# A nanobody against a DUF4174 domain-containing protein

The target, a DUF4174 domain-containing protein from Paracoccaceae: MLRATLIALIAATALPATAQEVLDEYLWQARPIVLFANSPNDPRLVQQLDMLTQAERDLEERDVVIIVDTDDESDLRTEFRPQDFQFLLIGKDGQVQYRRPDPVPVRELVRVIDRMPLRRQEMGRN

The starting nanobody, numbered sequentially along the chain: QVQLVESGGGLVQAGGSLRLSCAASGSISKIFNMGWYRQAPGKQRELVAVISTDGDPNYADSVEGRSTISSDNAKNTVYLQLSSLKPEDTAVYYCNAISLLPALNRNVKQYWGQGTQVTVSS

Co-folded model of the target and the binder:
């Protein structure tokens, strides 16, 4: 009598990313800026991207990466619950360091980052 | 690579209308949105209008709603209709495109046209 062994095949499906999983690749590597908008055509999103793209050197020096989130059901929106346009800066330690409902000038962004303890260590300051 | 070419600027009397065109070419499949900016002499460049790839328009709060943006995807062209023009609308108008390249890497690239002059006489 041939023994039938039932092998349960566990389908390894790609699960939707949680907010933590989206940000984990940047932990201790980069400082994500998350730009929330309800649509790609939000004028505040467009203005913010214009500012950031003109400052590539300043952003690269500070390990900044830009995440654009216009998905009304994204895990990042579930986590951070933006009402409308939102600027969000996350430190290398994974902590939200700066949050504003309006576009943020690069000079202000630079000031915020350069005061972070880890950034001061990167610049050789105690 | 995306190239943007504007046309349609010129001199117009107050109360008049103009239609600006922006033809896009190159690696256009990754375009996230397109839009129009303007810059008056001695002023900062400001957003006028933006349109998504789905054809959904939006307009900056600084604009009095006397502009209409539209697209013709068959021609890879975006239009800005300016109406009820005032002397304060005098500026260089720039076409703009934002690409998310590659989307998986969340890279953002911005492209500009050469600009087209709009002059509104009183």
């Amino acid at each position: 009598m041939l023994r039938a062994t039932l092998i349960a095949l566990i389908a390894a499906t790609a699960l939707p990313a949680t907010a933590q999983e989206v940000l984990d690749e940047y932990l201790w590597q980069a400082r994500p800026i998350v730009l929330f908008a309800n649509s790609p055509n939000d004028p505040r999103l467009v203005q913010q991207l214009d500012m950031l793209t003109q400052a590539e050197r300043d952003l690269e020096e500070r390990d900044v990466v830009i995440i654009v989130d216009t998905d009304d059901e994204s895990d990042l929106r579930t986590e951070f619950r933006p009402q409308d346009f939102q600027f969000l800066l996350i430190g290398k330690d994974g902590q939200v360091q700066y949050r504003r409902p309006d576009p943020v000038p690069v000079r202000e962004l630079v000031r915020v980052i350069d005061r972070m303890p880890l950034r001061r260590q990167e610049m050789g300051r105690n | 690579q995306v190239q943007l070419v504007e046309s349609g600027g010129g001199l117009v009397q107050a109360g008049g209308s103009l239609r600006l065109s922006c033809a896009a070419s190159g690696s256009i499949s990754k375009i996230f949105n397109m839009g129009w900016y303007r810059q008056a002499p001695g002023k900062q460049r400001e957003l006028v209008a933006v349109i998504s790839t789905d054809g959904d328009p939006n307009y900056a709060d600084s604009v009095e709603g006397r502009s209409t943006i539209s697209s013709d995807n068959a021609k890879n062209t975006v239009y800005l209709q300016l109406s009820s023009l005032k002397p304060e609308d005098t500026a260089v108008y720039y076409c703009n495109a934002i690409s998310l390249l590659p989307a998986l890497n969340r890279n953002v690239k911005q492209y500009w046209g050469q600009g087209t002059q709009v002059t509104v006489s009183s």

Every structure and change in binding here is a computer prediction, not a measurement.

## CDR1 and CDR2

What happens when the binder takes Phe32Leu and Ser52Ala together? The pair ranks worse than the start. In CDR1, Phe32 lies against the target's Pro40, Leu45 and Val68, while Ser52 in CDR2 also meets Pro40. The variant cannot be placed reliably, so its contacts are unknown.

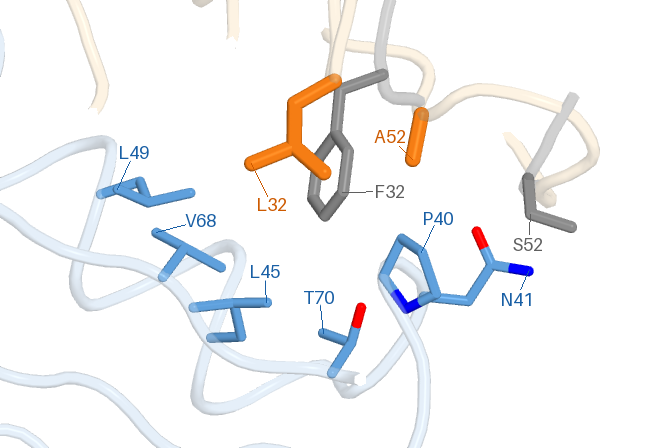
Phe32Leu and Ser52Ala near target Pro40, Asn41 and Leu45, with old side chains gray, new ones orange and target residues blue. In every panel, a dashed line is a polar contact in that particular model; the text goes by what most predictions agree on, which may be fewer bonds.

How does Phe32Leu fare alone? Its predicted effect is negative, again with no dependable pose. Leucine is still hydrophobic, which suggests that this nonpolar patch of the target needs the reach and flat face of a ring.

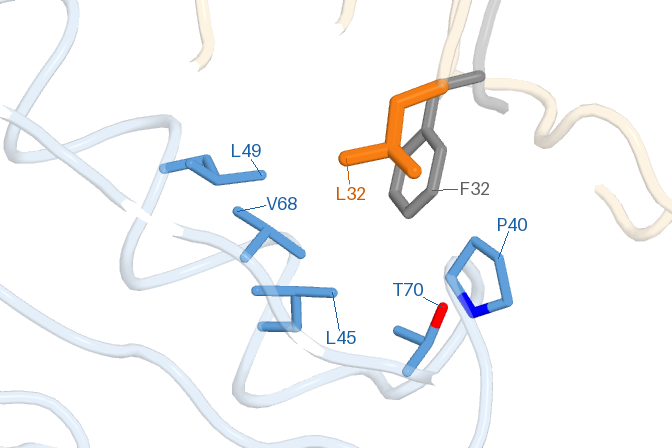
Phe32Leu beside target Pro40, Leu45 and Val68.

And Phe32Leu with Pro57Ala? This too is inferior by the score, and its pose is uncertain. The backbone of Pro57 in CDR2 originally hydrogen-bonds to the target's Asn41, but since Phe32Leu loses by itself, we learn little about the proline. The start remains the running best.

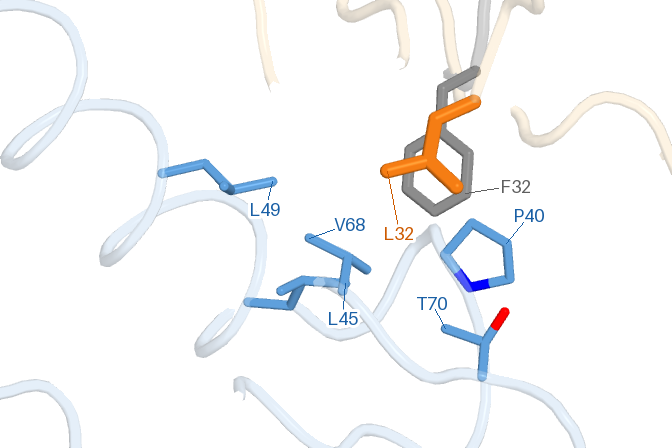
Phe32Leu with target Pro40, Leu45, Leu49 and Val68.

## CDR3 and the supporting residues

What does Arg106Phe do in CDR3? It ranks far better and becomes the running best. The arginine has no lasting partner on the target. Phenylalanine settles among the target's Leu52, Thr53, Glu56, Leu59, Glu60 and Ile66, and its backbone hydrogen-bonds to that of Val64. Elsewhere, the binder's Phe32 reaches target Leu49, and its Leu104 reaches target Glu25.

The nearby glutamates might seem to invite arginine. More likely, what counts is burying a ring against the leucines and isoleucine between helix and strand.

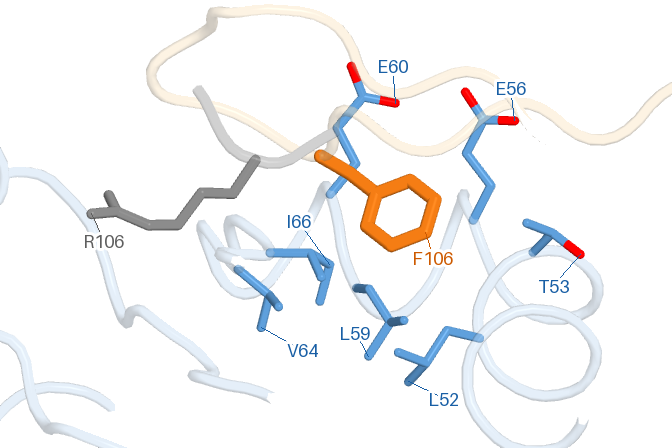
Arg106Phe among target Leu52, Leu59, Val64 and Ile66, with the old binder laid onto the new pose.

What about Phe106Tyr together with Lys109Arg? The pair is computed to be unfavorable. Tyrosine keeps much of the ring's packing and hydrogen-bonds to the backbone of target Leu52, though it no longer rests on Thr53. Lys109 forms a salt bridge with target Glu56, which arginine only grazes. Either the buried hydroxyl or the lost bridge could be responsible.

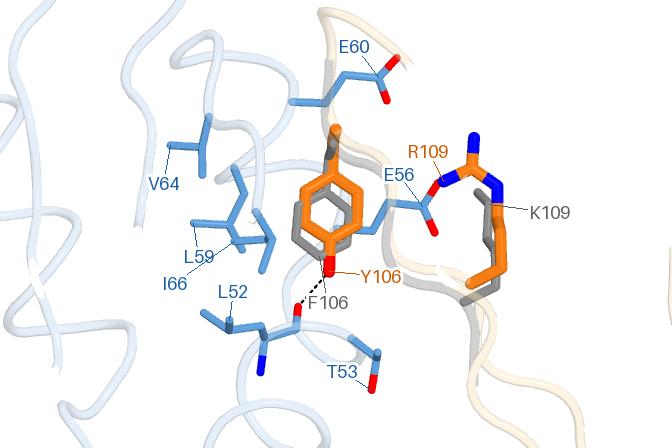
Phe106Tyr and Lys109Arg near target Leu52, Thr53 and Glu56.

Now suppose we make Phe32Val and Phe106Met? The predicted effect is strongly negative, and no trustworthy pose emerges. These changes remove the rings from the target's Pro40 patch and its Leu59 pocket at once. Smaller or more flexible side chains probably fill them poorly, but we cannot divide the blame.

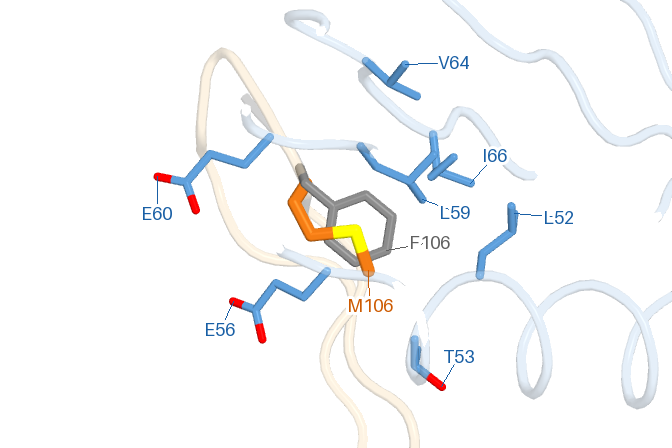
Phe106Met with target Leu52, Leu59 and Ile66.

What follows from Asn107Asp, which hardly alters the shape? It ranks far worse than the running best. Asn107 lies on the target's Ile66 and hydrogen-bonds to its backbone. Aspartate scarcely reaches that residue, and the binder's Leu104 leaves target Glu25. A plausible cause is the cost of placing a negative charge against a nonpolar strand in an acidic neighborhood.

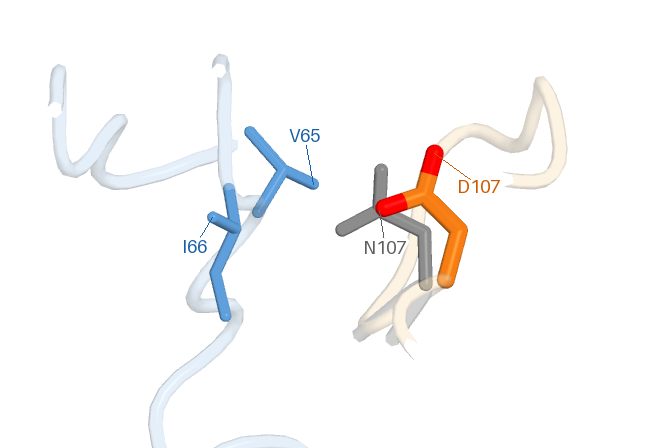
Asn107Asp beside target Val65 and Ile66.

How do Val50Gln and Phe106Met fare together? They are far inferior by the score. Val50 in CDR2 touches the target's Asn41 and Val46, whereas glutamine keeps only Val46. Methionine retains the backbone bond to target Val64 but gives up Leu52, Thr53 and Ile66. The salt bridge from framework Arg45 to target Asp50 also disappears. An underfilled pocket may contribute, though neither change is tested alone.

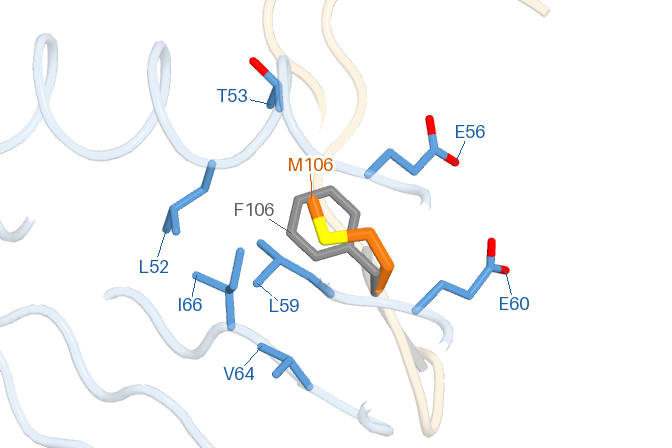
Phe106Met among target Leu52, Thr53, Val64 and Ile66.

What if CDR3 takes Leu100Val and Asn107Arg? The result is computed to be highly unfavorable. The shorter valine nearly loses leucine's contact with target Val68, and arginine lies on target Val65 in place of bonding to Ile66. The whole binder shifts: its Tyr37 now hydrogen-bonds to target Asp50, but Arg45 loses its salt bridge there and its Asp56 lets go of target Asn41. The new contacts apparently do not repay the disruption.

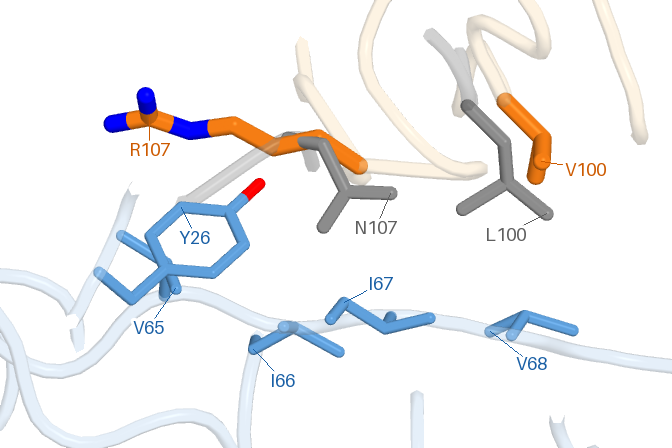
Asn107Arg and Leu100Val near target Val65, Ile66 and Val68, with the old binder laid onto the new pose.

Where do Phe32Met and Phe106Leu leave us? With a design that ranks worse. Methionine keeps only the target's Pro40, leaving Leu45, Leu49 and Val68. Leucine holds target Glu56, Leu59 and Ile66 but loses the rest of the pocket and the backbone bond to Val64. The binder's Leu47 and Ile98 pick up some packing, yet hydrophobicity alone seems a poor substitute for the rings.

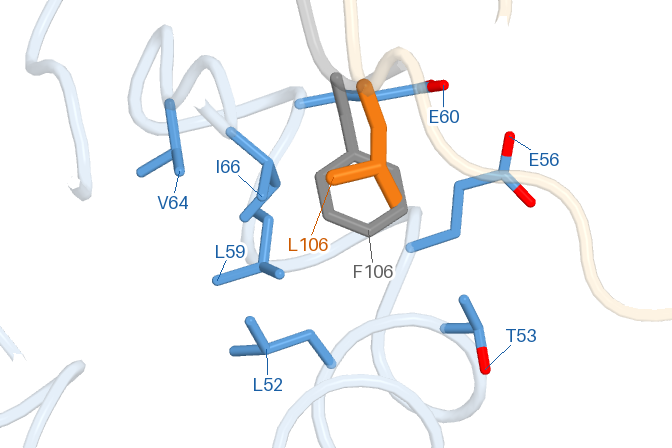
Phe106Leu with target Glu56, Leu59 and Ile66.

What comes of Leu104Met with Val108Trp? The predicted effect is sharply negative. Methionine keeps leucine's contact with target Glu25 but drops Tyr26. Valine sits on target Leu49, Thr53 and Ile66, and tryptophan trades Leu49 for Leu52. Meanwhile, the binder's Phe106 loses target Leu52, Thr53 and its bond to Val64, suggesting that the bulky newcomer crowds it.

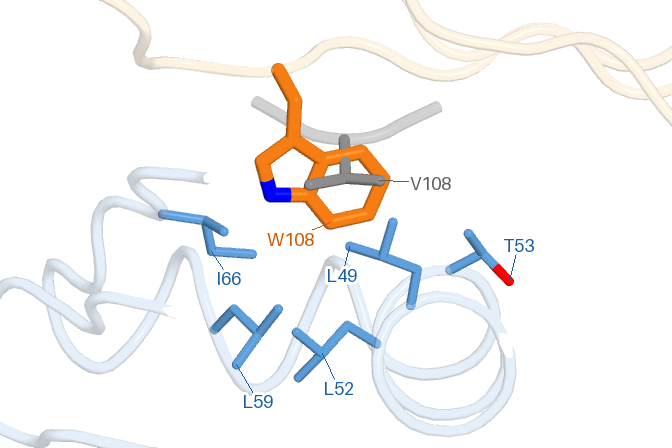
Val108Trp among target Leu49, Leu52, Thr53 and Ile66.

## Along the target's Asn41 loop and Ile66 strand

Does Pro57Leu make a difference? It ranks about the same, so the running best, carrying only Arg106Phe, stands. Proline's backbone bond to target Asn41 fades to a glancing contact, and the binder's Val50 leaves target Val46. That bond appears to matter little.

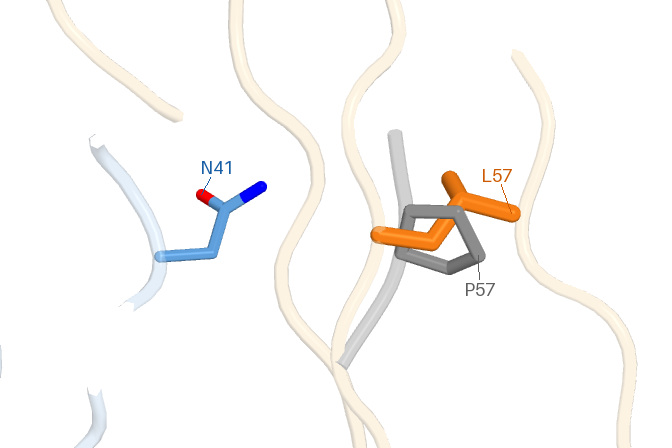
Pro57Leu beside target Asn41.

How about Pro57Ala with Asn107Gly? The pair is superior by the score, and both changes join the running best. Each gives up a hydrogen bond: alanine only skims target Asn41, and glycine only skims target Ile66. The binder's Leu104 also leaves target Glu25 and Tyr26.

However, the backbone of Phe106 switches partners, from target Val64 to Ile66. Glycine's flexibility may let the loop settle differently along the strand, although the trial does not isolate it. Evidently the asparagine's bond is dispensable, which points to charge as aspartate's problem.

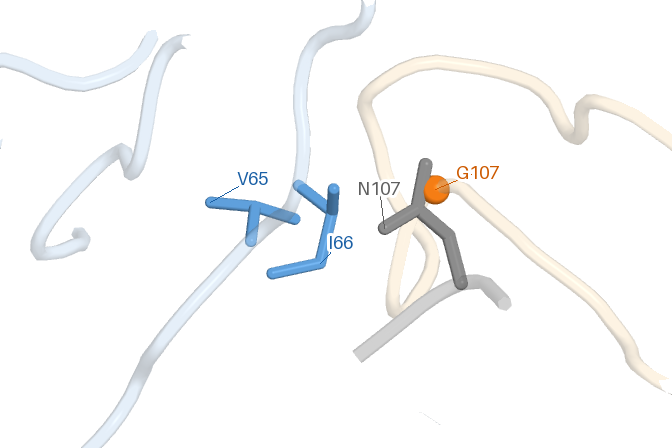
Asn107Gly next to target Val65 and Ile66.

## Across the binding loops

What is the effect of Phe32Ser and Ser52Asp? It is computed to be very unfavorable. Phe32 now covers the target's Pro40, Leu45, Val68 and Thr70, while serine merely brushes Pro40. Aspartate keeps Ser52's contact with Pro40 and adds a hydrogen bond to target Asn41, as does the binder's Asn58. These polar gains probably cannot offset uncovering the hydrophobic patch.

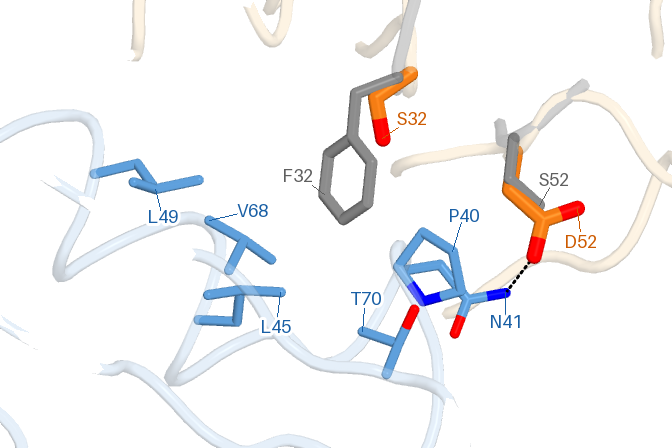
Phe32Ser and Ser52Asp near target Pro40, Asn41, Leu45 and Val68.

What happens with Ser52Lys, Phe106Glu and Val108Leu? The variant ranks far worse and has no reliable pose. The original residues meet the target at Pro40, in the Leu59 pocket, and at Leu49 and Ile66, respectively. Glutamate is a natural suspect, since it would bring negative charge into a greasy pocket edged by target Glu56 and Glu60, but the other changes may also contribute.

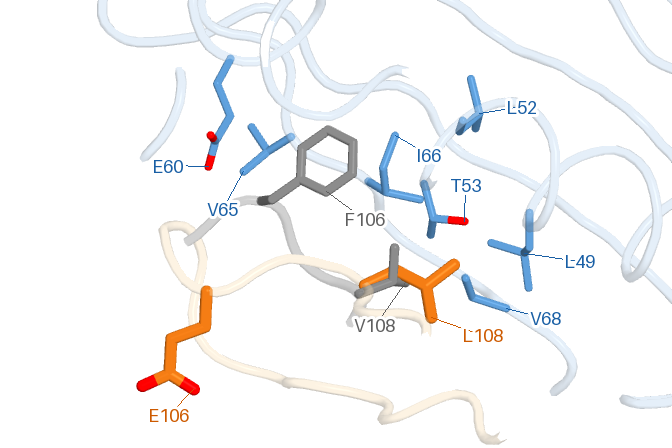
Phe106Glu and Val108Leu near target Leu49, Glu60 and Ile66, with the variant laid onto the earlier design's pose.

And Ile98Phe, Leu104Ser and Asn105Arg in CDR3? Their predicted effect is positive, and all are kept. Isoleucine hardly reaches target Leu49, whereas phenylalanine lies across Leu49, Asp50 and Thr53. Position 104 has no stable contact before or after. Asn105 only grazes target Val65, but arginine rests on Glu60 and hydrogen-bonds to its backbone. The binder's Arg45 loses its salt bridge to target Asp50. The added packing and hydrogen bond plausibly outweigh that loss, though no single change can claim the gain.

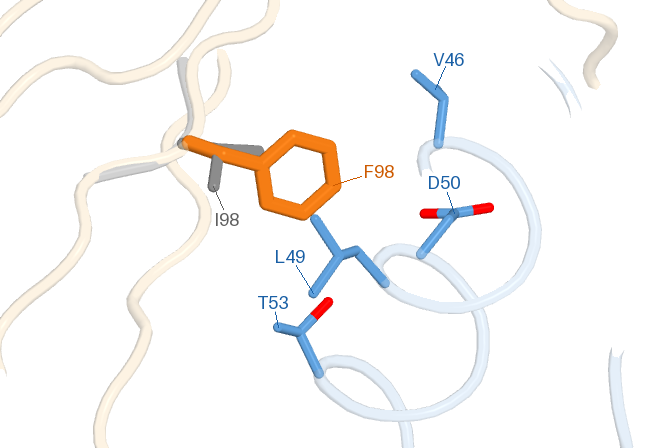
Ile98Phe against target Leu49, Asp50 and Thr53.

## What the target asks of a binder

The best design overall carries Pro57Ala, Ile98Phe, Leu104Ser, Asn105Arg, Arg106Phe and Asn107Gly. It ranks far better than the start, with a confidently predicted interface.

Its sequence: QVQLVESGGGLVQAGGSLRLSCAASGSISKIFNMGWYRQAPGKQRELVAVISTDGDANYADSVEGRSTISSDNAKNTVYLQLSSLKPEDTAVYYCNAFSLLPASRFGVKQYWGQGTQVTVSS

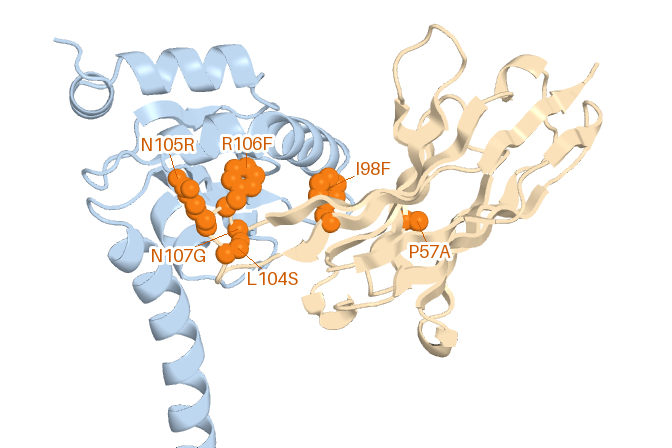
The final complex, with the target pale blue, the binder pale orange and side chains that differ from the start as orange spheres.

Above all, the predictions favor phenylalanine at binder positions 32 and 106. The first covers the target's Pro40, Leu45 and Val68, and the second fills the pocket formed by Leu52, Leu59 and Ile66. Each is supported by a trial that changes it alone.

With less direct evidence, they favor the binder's Phe98 over the target helix, Arg105 beside target Glu60, a flexible Gly107, a compact Val108 and a Leu100 long enough to reach target Val68. Polar support comes from the binder's Asn33, Asp56 and Asn58, bonded to the target's Pro40–Asn41 loop, and from Gln110, bonded to target Asp50 and Thr53. Binder position 57 appears tolerant.

The predictions argue against aspartate at binder position 107 and against giving up the ring at 32 or 106. More tentatively, they discourage charge in the Phe106 pocket and extra bulk at 108.